Q: How does a nanobody grip a site that mixes greasy methionines with polar glutamines along its helices, next to a loop rich in leucine, proline and phenylalanine? The target is the nucleoid-associated protein GDI3467/Gdia_2910 from Gluconacetobacter diazotrophicus.

Target sequence: MKNLAGLMKQATQMQARMEEMQSKLEGMTIEGSAGAGMVHVTLNGKGDMKAVKIDPKLADPAEMEMLQDLIVAACADARKLLDERASEEMKKVTGGMNLPAGLKFPF

Starting nanobody: EVQLVESGGGLVQPGGSLRLSCAASGFKLGLDATAWYRQAPGKGRELVAGIDWTNRTKYADSVKGRFTISRDNAKNTLYLQMNSLRPEDTAVYYCAAWILIGPGEGYLEHWGQGTLVTVSS

A model of the two together, with the target as the first chain:
């Protein structure tokens, strides 16, 4: 690539593409589940929790520990699916590249 | 045209709090990875906290639970809330950004000039 001014023009164009991708992800919903569907958790593309659905069979004080464990598991499942979807969207913006390693390595 | 300008440093007693700001111009903060680094006298520059375009955060072990990185995309400003400050937190704090260029091109790395934080009993 050429001089600094030319690189900054490319960076500006890239930021427009990143903004488009961010908007697309923010509008998505990702659902995770646990306990054979007894607990469902819905996140948006930013990772905000939008909904939790719990099978009424878990509405029993004797089931409290299981309910807690299944909520944690459903959240973890949703987060995994979100990460996979975010990676797919980044590939579209970068032409099939993963997120640049340098960006991940600094932190 | 890219600028990162840190502010909010100063002298504070142990246990106190400070909020650092980093005003960005020439790019949109929320679309790239940004971080706070610090450099104490006679030491190398070390990561304090980072936040990427997906809002994932990372903290140095020495500041977890005490420092919080955040950003305000409308003001294009990165923040570092520092609580329970200790003498070992004394350093020049730098704002940094990694601005994507495109597929196969990598990124541009840009740094501010720093703001001094002194924690003294």
């Amino acid at each position: 690539m050429k001089n600094l001014a030319g690189l900054m023009k490319q960076a500006t164009q890239m930021q427009a593409r990143m903004e488009e991708m961010q908007s697309k992800l923010e509008g998505m919903t990702i659902e995770g589940s646990a306990g054979a569907g007894m607990v469902h958790v819905t996140l948006n593309g930013k990772g905000d929790m939008k909904a939790v659905k719990i099978d009424p069979k878990l509405a029993d004080p004797a089931e409290m520990e299981m309910l807690q464990d299944l909520i944690v598991a459903a959240c973890a499942d949703a987060r995994k699916l979100l990460d996979e979807r975010a990676s797919e969207e980044m590939k579209k913006v970068t032409g099939g590249m993963n997120l640049p390693a340098g960006l991940k390595f600094p932190f | 045209e890219v600028q990162l300008v840190e502010s909010g440093g100063g002298l504070v007693q142990p246990g106190g709090s400070l909020r650092l700001s980093c005003a960005a111009s020439g790019f949109k903060l929320g679309l790239d990875a940004t971080a706070w680094y610090r450099q104490a006298p006679g030491k190398g520059r070390e990561l304090v906290a980072g936040i990427d375009w997906t809002n994932r955060t990372k903290y140095a072990d020495s500041v977890k639970g005490r420092f919080t990185i955040s950003r305000d995309n409308a003001k294009n400003t990165l923040y570092l809330q520092m609580n329970s400050l200790r003498p070992e937190d004394t350093a020049v704090y730098y704002c940094a950004a990694w601005i994507l260029i495109g597929p196969g091109e990598g990124y541009l790395e840009h740094w501010g000039q720093g703001t001094l934080v002194t924690v003294s009993s």

A: It has to cover nonpolar surface while leaving polar groups with partners. All structures and binding outcomes here are a model's predictions, not assay measurements. Each step mutates the template, meaning the best design so far.

Q: What does R56Q do in the binder's CDR2?

A: The design ranks about the same, so the template stays. Arginine's salt bridge with target D83 gives way to glutamine resting against target P106, and contacts appear elsewhere with target L99, G102 and L103. These changes may offset one another.

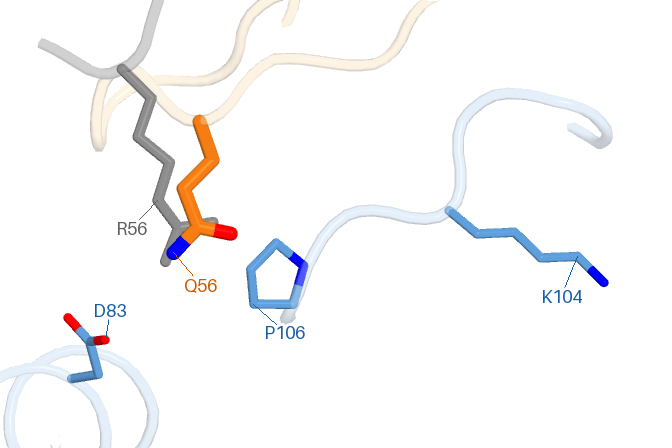
R56Q near target D83, K104 and P106, with the old side chain gray, the new one orange and target residues blue. Dashes in these pictures mark polar contacts in a single prediction; only those that persist from model to model count as bonds in the text.

Q: And I101L, in CDR3?

A: Predicted affinity increases slightly, and this becomes the template. Isoleucine lies against target Q10, whereas leucine reaches the nonpolar target residues L7 and A11. Branching farther from the backbone may suit that patch, although binder R56 loses its salt bridge and binder W53 leaves target M21 and L25.

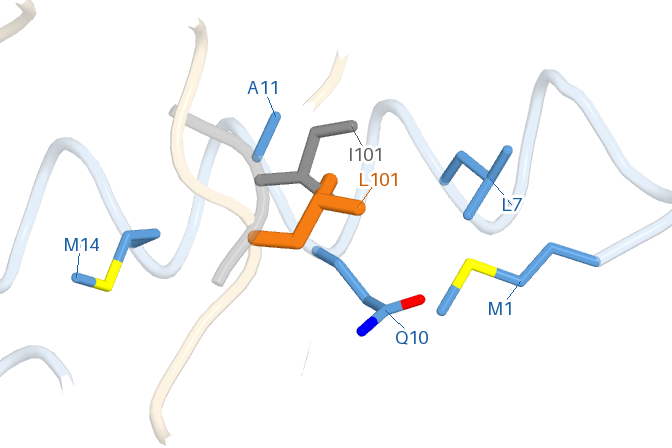
I101L with target L7, Q10, A11 and M14.

Q: What about P103V in the same loop?

A: Predicted affinity is essentially unchanged, and proline stays. Proline touches target R17 and T94, while valine keeps only T94. The binder also shifts, picking up contacts with target K104, F105 and P106 for no net benefit.

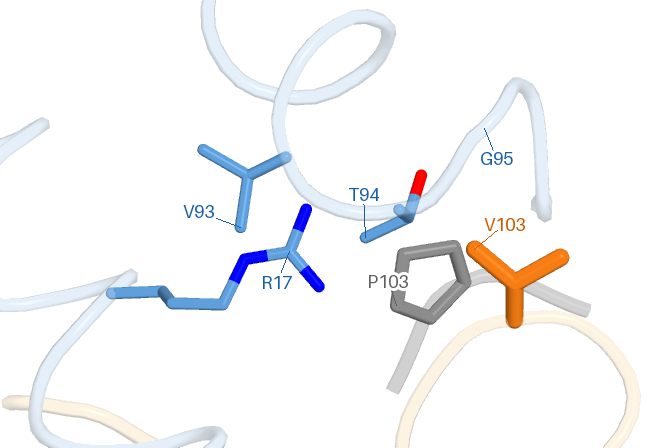
P103V beside target R17, V93 and T94.

Q: How does A33W in CDR1 fare?

A: It is computed to be neutral and is not kept. Alanine has no consistent partner here, while tryptophan reaches target M18, M90 and L99. Meanwhile binder K28 loses its salt bridge with target E19. More hydrophobic contact does not automatically make a better design.

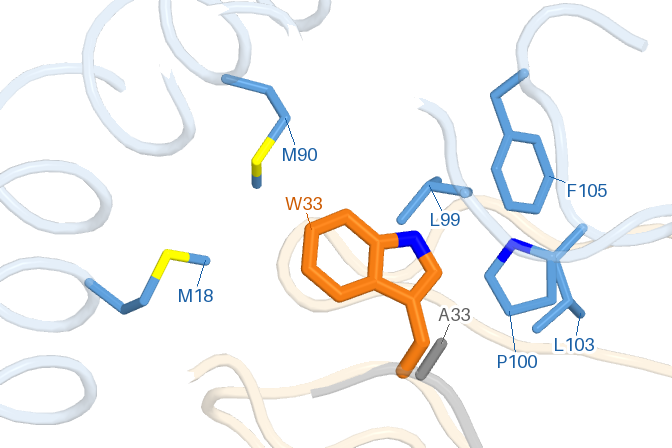
A33W among target M18, M90 and L99.

Q: What happens with R56P in CDR2?

A: It probably ranks worse, so arginine remains. In this template arginine only grazes target D83 and F105, and proline just brushes target P106. Those contacts explain little, though proline's constrained backbone might suit the loop poorly.

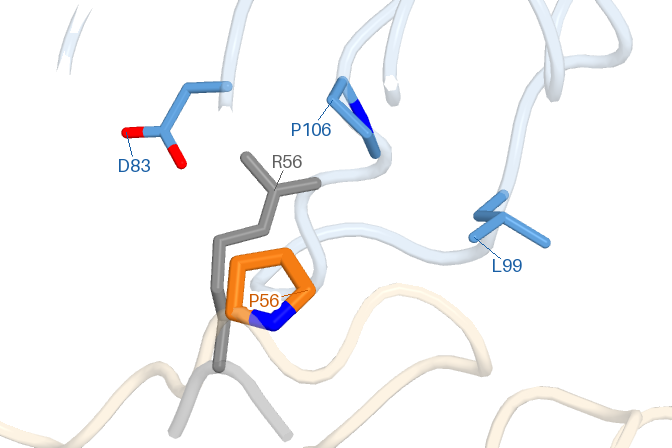
R56P with target D83, L99 and P106.

Q: And K28A, in CDR1?

A: The ranking hardly moves, and lysine is retained. Alanine keeps the backbone hydrogen bond to target Q15 but cannot form the salt bridge with target E19. The binder repositions and gains contacts with target K104 and P106, so the bridge may be either dispensable or compensated.

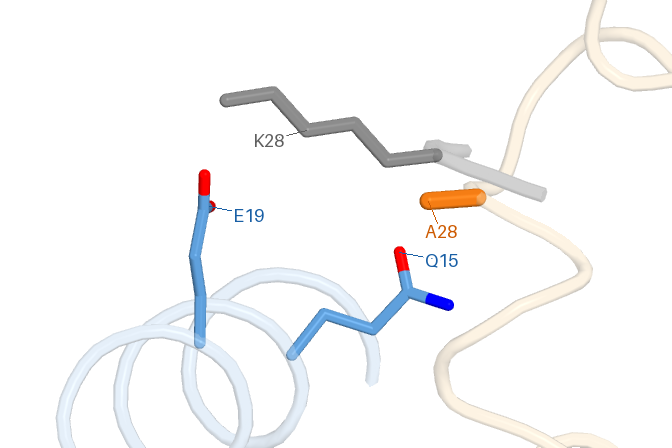
K28A next to target Q15 and E19.

Q: What comes of D52I in CDR2?

A: This design is expected to be a stronger binder and becomes the template. Aspartate scarcely reaches target F105, while isoleucine nestles against both F105 and F107 of the target. A carboxylate is costly to strip of water, so a hydrocarbon side chain is plausibly the better neighbor for these rings.

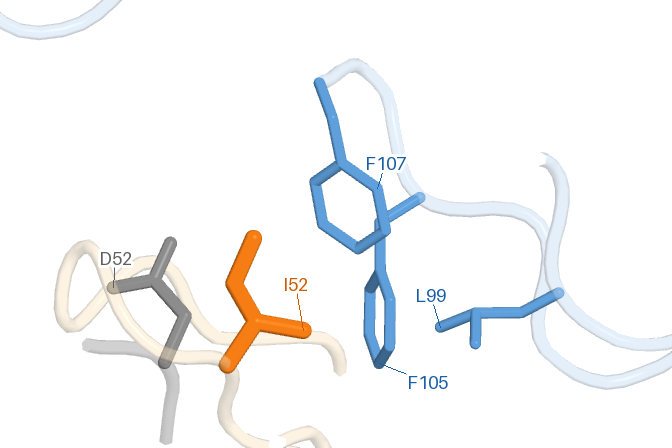
D52I with target L99, F105 and F107.

Q: How about E105L in CDR3?

A: Predicted affinity decreases, so glutamate stays. Its hydrogen bond to target Q10 is replaced by a faint touch from leucine, and the backbone of binder L101 also loses its bond to Q10. Losing those polar contacts may contribute, though this step alone cannot establish that.

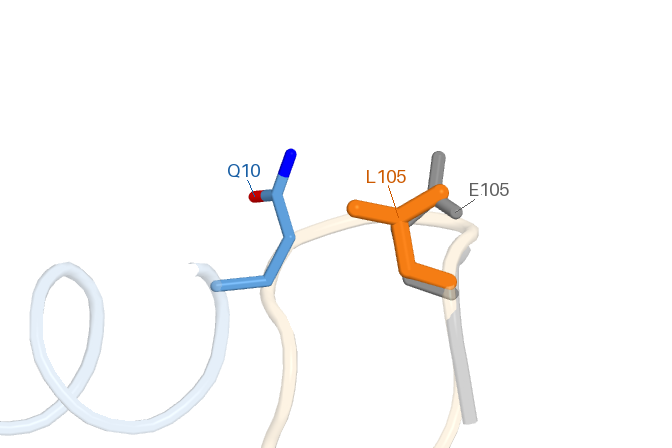
E105L beside target Q10.

Q: And E105V at that position?

A: It ranks level with the template and is not adopted. Valine also only skims target Q10, and the same hydrogen bonds disappear, so their loss cannot by itself explain leucine's result. A new contact between binder P103 and target M14 might compensate here.

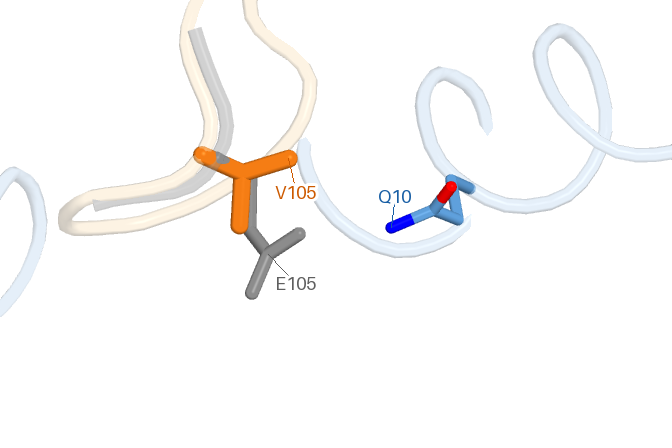
E105V beside target Q10.

Q: What does I51V do in CDR2?

A: By the model, it is about as likely to bind, and the template stands. Isoleucine makes marginal contact with target F105, and valine has no steady partner. Nearby contacts rearrange, but this side chain seems to contribute little directly.

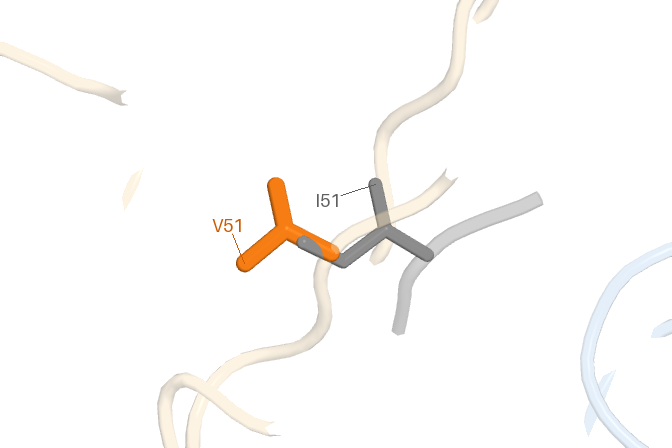
I51V, with no target residue close enough to be drawn.

Q: What about A35Y in CDR1?

A: The mutation is computed to be probably unfavorable and is dropped. Alanine already meets target L103. Tyrosine keeps that contact and adds target F107, but binder W98 loses target L103, and binder P103 loses target T94. The large ring may crowd CDR3.

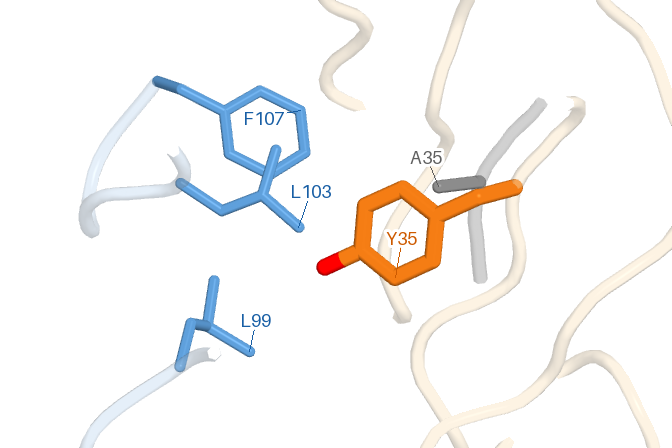
A35Y among target L99, L103 and F107.

Q: And D32S, also in CDR1?

A: It ranks better and joins I101L and D52I in the template. Both aspartate and serine hydrogen bond to target Q15. With serine, the backbone of binder L31 also bonds to Q15, binder I99 settles against it, and binder L100 reaches target T94. A smaller, uncharged partner may let the loops close around that glutamine.

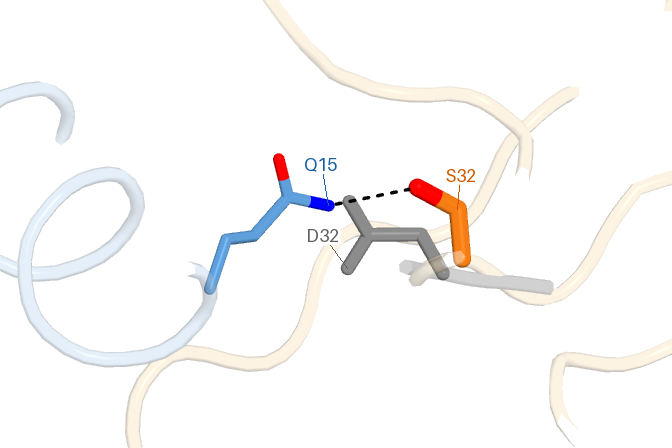
D32S next to target Q15.

Q: What does E105L do on this template?

A: Predicted affinity holds about steady, and the mutation is not kept. Glutamate now only brushes target Q10, as does leucine, so there may be less to lose than before. Elsewhere, binder I52 gains target M97 while binder L100 loses target M18. The same mutation can fare differently as its surroundings change.

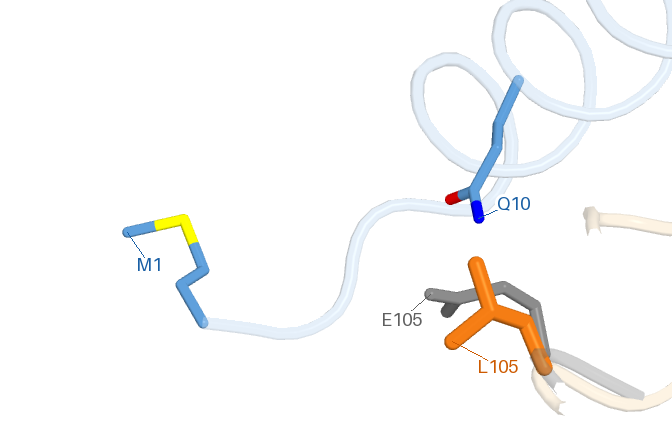
E105L with target M1 and Q10.

Q: And L108N, in CDR3?

A: The computed effect is neutral, so leucine remains. Its nonpolar contacts with target L7 and M8 are exchanged for asparagine's hydrogen bond to the L7 backbone. Among other changes, binder R56 gains a bond to the backbone of target F107 and binder W53 loses its bond to target Q22. The trades appear to balance.

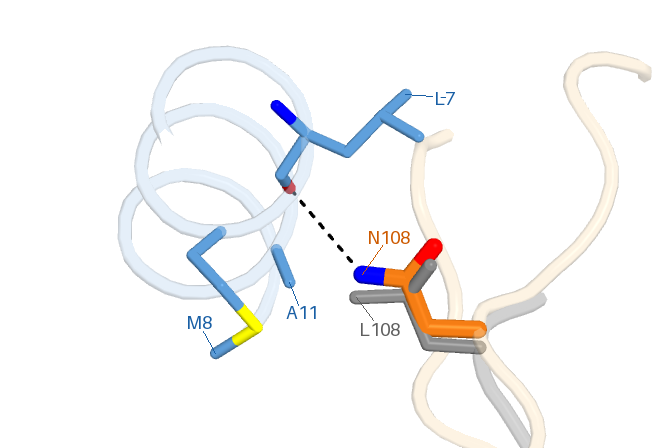
L108N near target L7, M8 and A11.

Q: Which design is best overall?

A: The one carrying I101L, D52I and D32S. It ranks far better than the start, and its predicted interface is moderately confident.

Final nanobody: EVQLVESGGGLVQPGGSLRLSCAASGFKLGLSATAWYRQAPGKGRELVAGIIWTNRTKYADSVKGRFTISRDNAKNTLYLQMNSLRPEDTAVYYCAAWILLGPGEGYLEHWGQGTLVTVSS

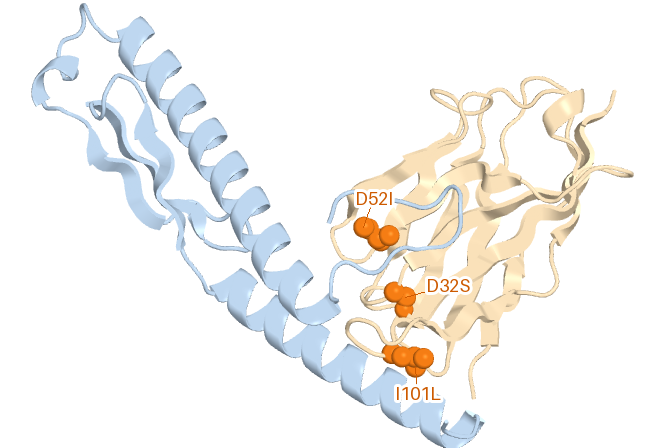
The whole final complex, with the target pale blue, the binder pale orange and the side chains changed by D32S, D52I and I101L as orange spheres.

Q: So what does this target want from a binder?

A: The predictions favor aliphatic side chains at two binder positions: isoleucine at 52 against target F105 and F107 and, more modestly, leucine at 101 against target L7 and A11. At binder position 32 they favor a small, neutral hydrogen bonder for target Q15, which the backbones of binder K28 and L31 also engage.

Hydrophobic residues carry much of the remaining modelled interface, with binder W53 and L100 around target M18 and T94, and binder W98 on target P100 and L103, although no step tests those three.

The predictions lean against proline at binder position 56 and bulky tyrosine at 35, and disfavor leucine at 105 where glutamate bonds to target Q10. They give little reason to prize the starting salt bridges, since either can go with no clear change in ranking.